Scientist: The surface this nanobody covers is a patch of loops and neighbouring helices on the putative prophage phiRv2 integrase from Actinomycetes. Numbering runs sequentially along each chain, not by an antibody scheme.

The target sequence is: MAFIGLCAFAGMRLGEAAALRVSDIDFMRREIRIDRQVQRANGKQVEIRPPKYNSNRTVYASDGLINMLSEHVRTQVPGDDPDRWMFPGEGEHPLHQNSVGYLWRKAKDKADVDTRLHDLRHFYASGLIYAGCDPVTVQRAMGHKSAKVTLDRYSHKWPKAEDRTRKAAEALFAESLSSAVVPVWSGEGK

The starting nanobody is: QVQLVESGGGLVQAGDSLRVSCAGSGFTFSTASLGWFRQAPGKEREFVASINHRGDTAYADSVRGRFTISRDNAESMMYLQMNSLKPEDTAVYYCAAYAYVVTDSDPSSGPLYWGQGTQVTVSS

Folding the sequences together gives this model.
């Protein structure tokens, strides 16, 4: 549950979630620090690397996600080492990324759901866009190399059929009428 | 039972310094993440500072450069050194802890624990 929650509600890549330590979560500030990922999961060794594109970042978590992670720590990852893996694998290693994919396939086959695990990241991105986040905010939250990547994948998800432009224009006009500062295109003074 | 007890609050003049303290028990102090929050009358509780088990600190913008959080794991104490105090710093200051290992078996009481608070009043 917590692994899926990190992908769906914090937009973490599979390797990033697999490499999460308990202390990467700041439960007081409701923040998750993403500083590493699991790579080279070909069945030999777990290799820990920086995130893709050196996209080290902080994700700001919802109360629901924080509660889910807190419950996971309490029930699934007992111990007193704050730096222990959120998802321990064999020995001293974190959960192997391919093991997550296998478990996900089994879970969705039982539930008769045709959803790939990385689609959970798209769910998160779509949620941010629906909530009004701009492309740069989404790019940073997702750890994309550039805003172009974000736009190439999600530009069609920004609402276009709604009257957002009219509402923004109405707000801007009303704000300009109440302001001591004349806006750039206040040629309305004509 | 997890307990956090603040002390060191009081009345001071603007520009003065004050140190508040927090004693923790009922959990493994050295592995806990610790913090200070404050609540002024009629306002919501706000984050002031935190310090994790490695000693990494974070501060609210309103106190950065004036306040210093520290911890003494051997004595199970956390401190907040408050310099250049302003009337806006007047609040009840609460010690907080996220305890990864708890000796209290009550699952509804954690993992984020709070102290009772200590009053800090800064007069102009």
């Amino acid at each position: 549950m917590a692994f899926i929650g990190l992908c769906a509600f914090a937009g973490m890549r599979l390797g990033e979630a697999a490499a999460l330590r308990v202390s990467d979560i700041d439960f007081m500030r409701r923040e998750i620090r993403i500083d590493r990922q699991v790579q080279r999961a070909n069945g030999k060794q777990v290799e820990i690397r920086p995130p893709k594109y050196n996209s080290n970042r902080t994700v700001y978590a919802s109360d629901g996600l924080i509660n889910m992670l807190s419950e996971h720590v309490r029930t699934q990852v007992p111990g007193d080492d704050p730096d222990r893996w959120m998802f321990p694998g064999e020995g001293e290693h974190p959960l192997h990324q391919n093991s997550v994919g296998y478990l996900w396939r089994k879970a969705k086959d039982k539930a008769d759901v045709d959803t790939r695990l990385h689609d959970l990241r798209h769910f998160y991105a779509s949620g941010l866009i629906y909530a009004g986040c701009d492309p740069v905010t989404v790019q940073r939250a997702m750890g994309h190399k550039s805003a172009k990547v974000t736009l190439d994948r999600y530009s069609h998800k920004w609402p276009k059929a709604e009257d957002r432009t009219r509402k923004a224009a109405e707000a801007l006009f009303a704000e300009s009428l109440s302001s001591a500062v004349v806006p750039v295109w206040s040629g309305e003074g004509k | 039972q997890v307990q956090l007890v603040e002390s060191g609050g009081g009345l001071v003049q603007a520009g003065d310094s004050l140190r508040v303290s927090c004693a923790g028990s009922g959990f493994t102090f050295s592995t806990a993440s610790l913090g200070w929050f404050r609540q002024a009358p009629g306002k919501e509780r706000e984050f002031v500072a935190s310090i994790n088990h490695r000693g990494d600190t974070a501060y609210a913008d309103s106190v950065r450069g004036r306040f210093t959080i520290s911890r003494d794991n051997a004595e199970s104490m956390m401190y907040l050194q408050m310099n250049s105090l302003k009337p806006e710093d007047t609040a009840v200051y609460y010690c907080a802890a996220y305890a990864y290992v708890v000796t209290d078996s009550d699952p509804s009481s954690g993992p984020l624990y709070w102290g009772q608070g200590t009053q800090v009043t800064v007069s102009s």

Colleague: That patch mixes hydrophobic side chains with charged ones. Every structure and binding change here is computed, not measured.

Scientist: Does R to F at position 54, in CDR2, favour or disfavour binding?

Colleague: It strongly disfavours predicted binding. Binder R54 forms a salt bridge with target D83, and with phenylalanine the nanobody has no reliable placement. The ring offers neither charge nor a hydrogen bond, which probably leaves that aspartate without a good partner.

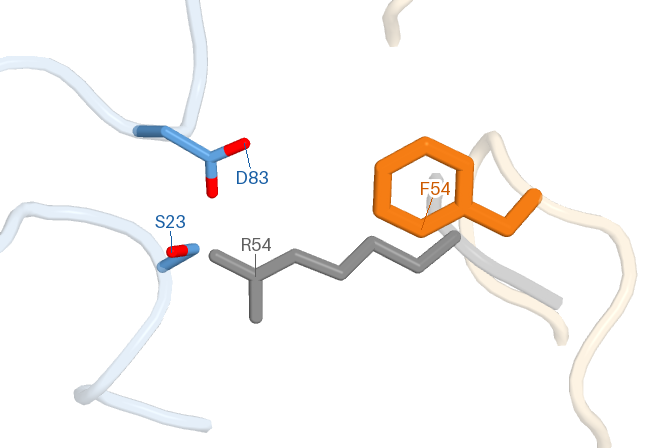
R to F at binder position 54 near target S23 and D83, with the old side chain gray, the new one orange and target residues blue. Here and below, any dashes link polar atoms that lie close in one sampled model; the text goes by what most predictions agree on, which may be fewer bonds.

Scientist: Is the candidate with V to P at position 102 and P to S at position 111, both in CDR3, worth pursuing?

Colleague: Yes, it is predicted to bind better, and it becomes the parent sequence. Position 102 makes no lasting contact before or after, and position 111 loses a faint touch on target S70, so contacts don't explain the gain. Moving a proline could reshape the loop, but neither edit can take the credit alone.

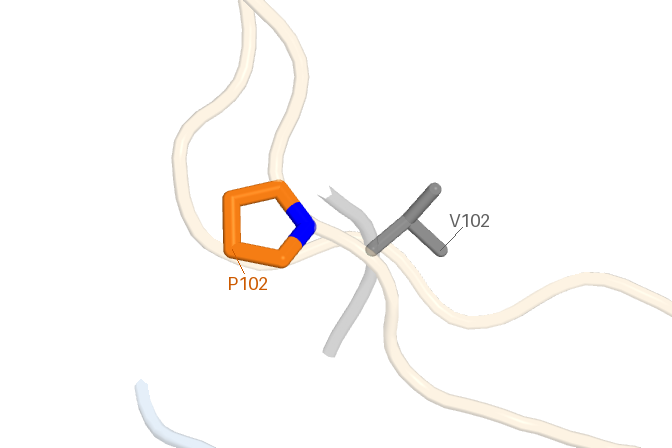
V to P at binder position 102, with no target residue near enough to draw.

Scientist: Does binding get worse or better with Y to G at position 98, in CDR3?

Colleague: Better, the prediction says, and the edit carries forward. The tyrosine rests against target F27, while glycine only grazes target M28. The nanobody shifts: binder Y100 now meets target F27, framework F47 reaches target M28, and binder T28 hydrogen-bonds to target D80, though binder H53 loses its hydrogen bond to target D83. Removing the ring may let its neighbours settle more closely.

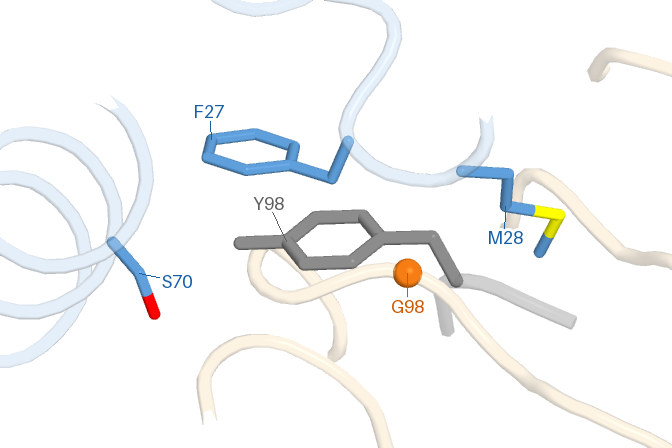
Y to G at binder position 98, with target F27, M28 and S70.

Scientist: Could H to D at position 53, with G to E at position 110, weaken the interaction?

Colleague: Yes, it is predicted to weaken it greatly. In the parent sequence, H53 in CDR2 lies against target P82, and G110 in CDR3 brushes target N67 and R74. The candidate yields no dependable binding arrangement. Aspartate might be repelled by target D83, or glutamate might not fit where glycine does, but the two can't be separated.

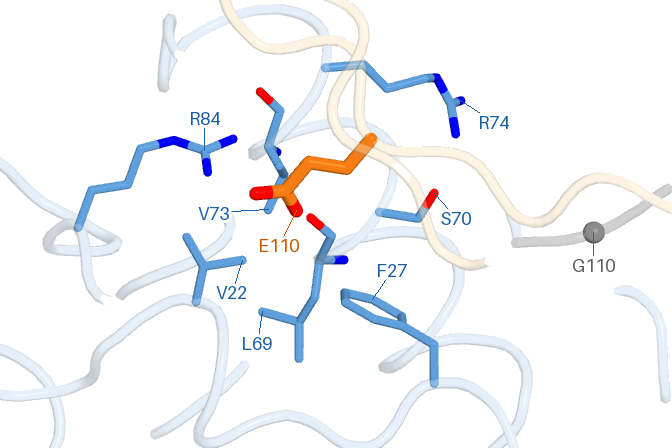
G to E at binder position 110, laid onto the parent's pose, with target residues including F27, S70, V73 and R74.

Scientist: I'm thinking about A to S at position 58, in CDR2. Worth it?

Colleague: Not for binding; essentially no change is expected, so the parent sequence stays. Alanine sits against target R29, and serine hydrogen-bonds to it instead. An exposed hydrogen bond competes with water, which may be why the exchange comes out even.

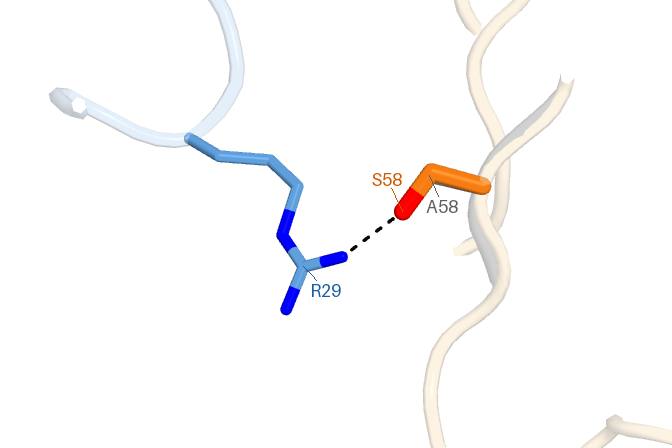
A to S at binder position 58, with target R29.

Scientist: Comment on what A to L at position 99, in CDR3, does to binding.

Colleague: It favours binding in the model and joins the parent sequence. Alanine contacts target F27 and S70, yet the larger leucine only skims target F27 and V73. The gains are elsewhere: binder H53 regains its hydrogen bond to target D83, binder R54 makes one to target S23, and binder Y100 also leans on that serine. Binder T28 loses its bond to target D80. Leucine seems to help indirectly, by adjusting how the loops sit.

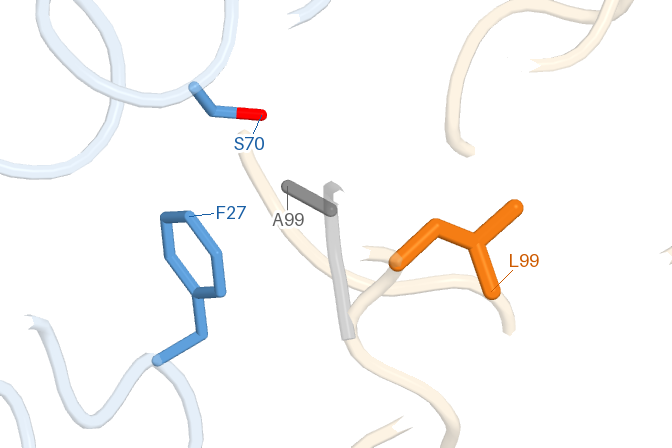
A to L at binder position 99, with target F27 and S70.

Scientist: Is P to L at position 102 worth pursuing?

Colleague: No, it is predicted to bind worse. In the current parent sequence the proline lies against target R74, and leucine does too, but binder D106 loses its salt bridge to that arginine. Proline's constrained backbone may hold CDR3 in a useful shape that leucine doesn't maintain.

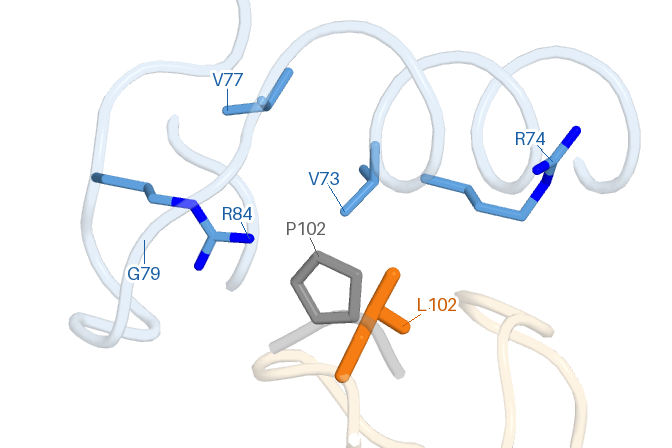
P to L at binder position 102, with target residues including V73, R74 and R84.

Scientist: Can you tell me whether binding gets worse or better with S to P at position 111?

Colleague: Most likely neither, so serine stays. It now contacts target F27, and its backbone hydrogen-bonds to target N67. Proline, which has no backbone NH, lacks that bond but touches target I66 as well as F27, perhaps an even trade. This hints that position 102 drives the earlier paired gain, though the surrounding sequence now differs.

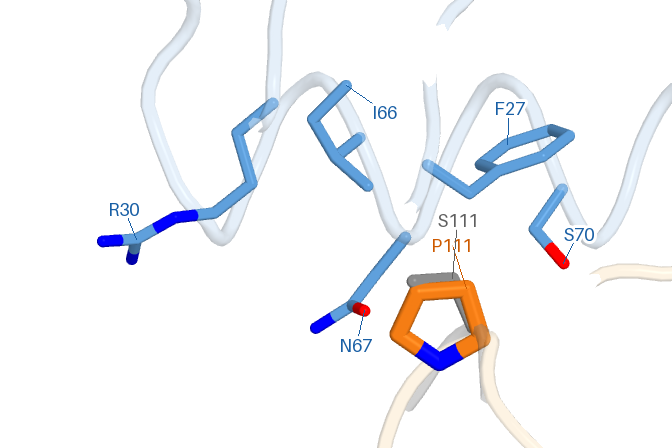
S to P at binder position 111, with target F27, R30, I66, N67 and S70.

Scientist: Could P to V at position 107, in CDR3, weaken the interaction?

Colleague: Unlikely; predicted binding stays similar, and the parent sequence is kept. Proline rests on target R74, whereas valine makes no consistent contact. Binder D106 presses against that arginine instead, which might compensate.

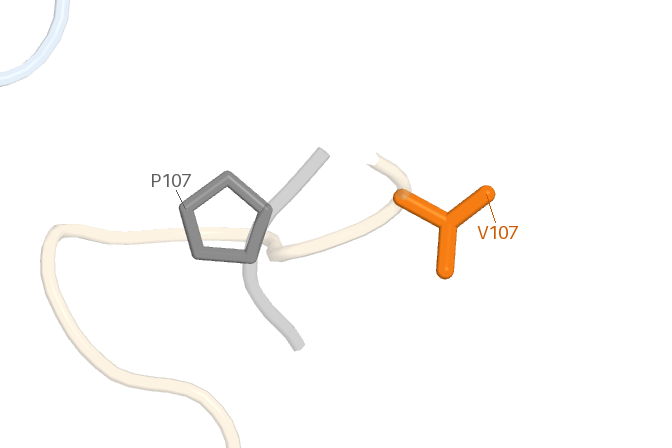
P to V at binder position 107, with the old binder laid onto the new pose and no target residue near enough to draw.

Scientist: What about S to M at position 33, in CDR1, together with R to H at position 54? Worth it?

Colleague: Not for binding; it is expected to stay about level, and neither edit is kept. Serine only grazes target M28, while methionine lies against both D26 and M28 of the target. Histidine gives up arginine's salt bridge to target D83 and hydrogen bond to target S23, but does hydrogen-bond to D83. That polar link may suffice, or the methionine may offset a loss.

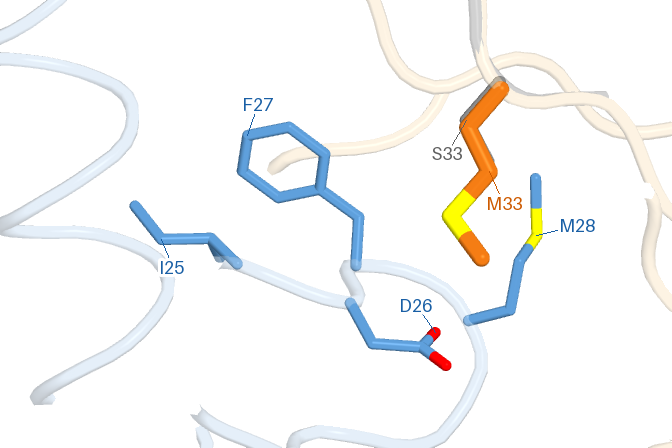
S to M at binder position 33, with target I25, D26, F27 and M28.

Scientist: Does H to S at position 53, with R to Q at position 54, favour or disfavour binding?

Colleague: It heavily disfavours computed binding. In the parent sequence, the histidine covers target P82, the arginine reaches target S23, and both bond to target D83. With the replacements, no trustworthy complex emerges. Both are polar, so polarity alone appears insufficient. The lost ring, the lost charge or both could be responsible.

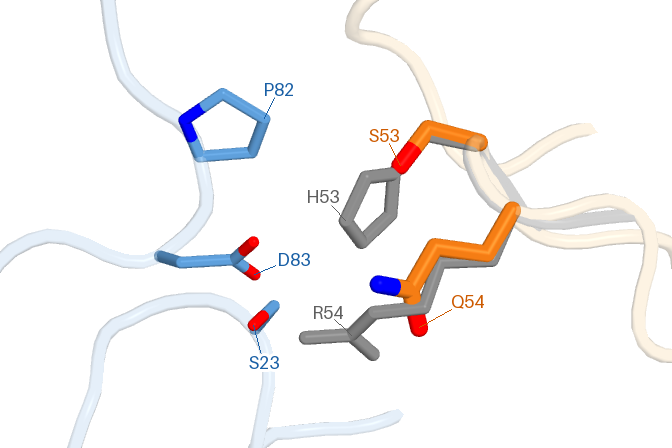
R to Q at binder position 54 and H to S at position 53, laid onto the parent's pose, with target S23, P82 and D83.

Scientist: Is G to F at position 35, at the end of CDR1, worth pursuing?

Colleague: No, it is predicted to bind far worse. Glycine lightly touches target M28. With phenylalanine, the nanobody is modelled in a different position, with the ring against target D134 and W158, outside the original patch. The bulky side chain probably fills space that target M28 needs.

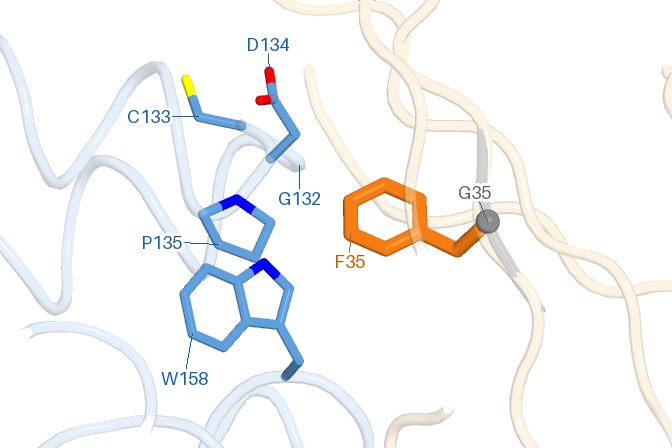
G to F at binder position 35, with the old binder laid onto the new pose and target residues including D134, P135 and W158.

Scientist: Does binding get worse or better with Y to I at position 100, in CDR3?

Colleague: Worse, by the prediction. Tyrosine nestles among target V22, S23, F27 and P82, hydrogen-bonds to the backbone of target I25, and uses its own backbone to bond to target R84. Isoleucine keeps most of this but loses the S23 contact and the I25 bond. Binder H53 also loses its bond to target D83, binder D106 its bridge to target R74, and binder S111 its contact with target F27. The pocket seems to want tyrosine's reach and hydroxyl as well as hydrophobic bulk.

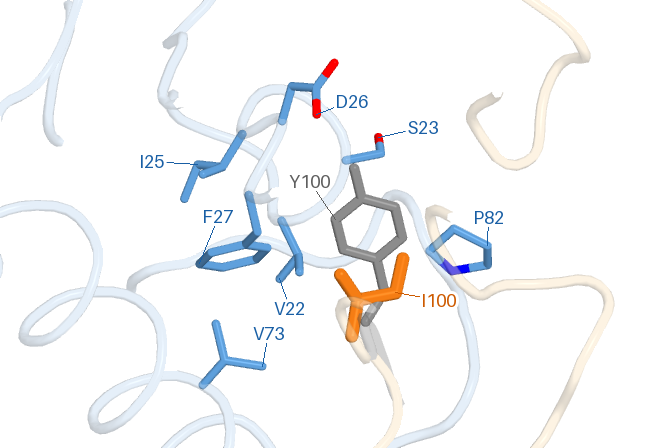
Y to I at binder position 100, with target residues including V22, S23, I25, F27 and P82.

Scientist: Could S to D at position 111 weaken the interaction?

Colleague: Unlikely; it is modelled as much the same, and serine remains. Aspartate keeps the contact with target F27 and trades the backbone bond to target N67 for a salt bridge with target R30. The cost of pulling charges away from water may cancel the benefit.

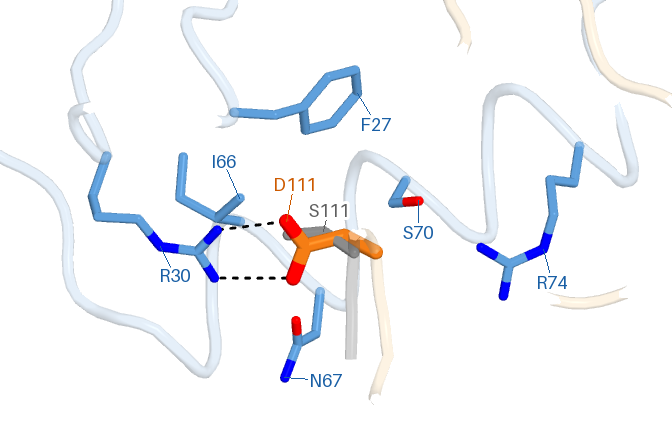
D in place of S at binder position 111, with target residues including F27, R30 and N67.

Scientist: I'm considering R to A at position 54 with P to L at position 102. Worth it?

Colleague: Probably not; binding is predicted to fall sharply. Alanine loses arginine's links to target S23 and D83, while leucine, like proline, touches target R74. Binder S50 and A96 also come away from target M28, and binder Y100 loses its bond to target I25. The leucine edit alone does less harm, which suggests that losing the arginine adds to the damage.

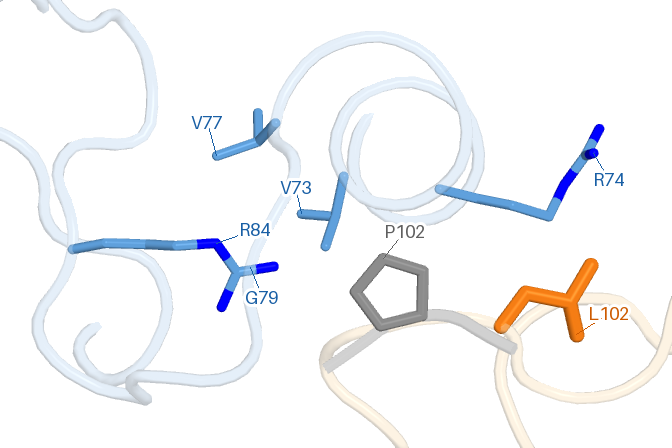
P to L at binder position 102, with target residues including V73, R74 and R84.

Scientist: Does P to S at position 107 favour or disfavour binding?

Colleague: It does neither in the prediction, so the parent sequence stands. Serine loses proline's contact with target R74, and the salt bridge from binder D106 to that arginine goes too. That bridge therefore looks dispensable, and its loss alone probably doesn't explain the declines at positions 100 and 102.

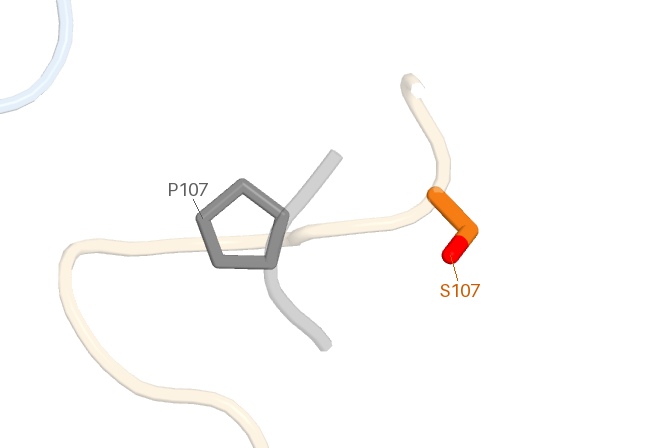
P to S at binder position 107, with the old binder laid onto the new pose and no target residue near enough to draw.

Scientist: Which design comes out best overall?

Colleague: The one with Y to G at position 98, A to L at position 99, V to P at position 102 and P to S at position 111. It is predicted to bind far better than the start, with a confidently modelled interface.

Its sequence is: QVQLVESGGGLVQAGDSLRVSCAGSGFTFSTASLGWFRQAPGKEREFVASINHRGDTAYADSVRGRFTISRDNAESMMYLQMNSLKPEDTAVYYCAAGLYVPTDSDPSSGSLYWGQGTQVTVSS

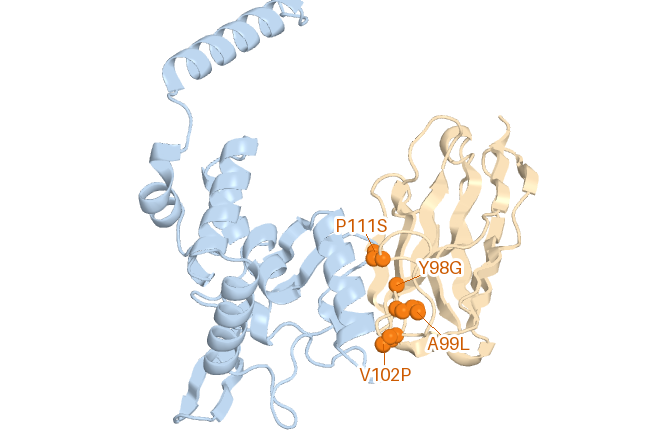
The final complex, with the target pale blue, the binder pale orange and the side chains that differ from the start as orange spheres.

Scientist: So what does this target want from a binder?

Colleague: The predictions favour tyrosine at binder position 100, filling the pocket around target V22, F27 and P82 and bonding to the backbone of target I25. They favour histidine at 53 and arginine at 54, facing target P82, D83 and S23, although histidine at 54 is tolerated alongside methionine at 33. Target M28 is cradled by binder F37, F47, S50, A96 and L112, and glycine at 35 appears to leave it room.

In CDR3, they favour glycine over tyrosine at 98, leucine over alanine at 99 and proline over leucine at 102, probably for fit and loop shape. Binder positions 58, 107 and 111 tolerate the substitutions tried, and new polar contacts at 58 or 111 bring no predicted gain. The things to avoid are bulk at 35, a shorter aliphatic side chain at 100, and edits that strip CDR2 of its partners for target D83.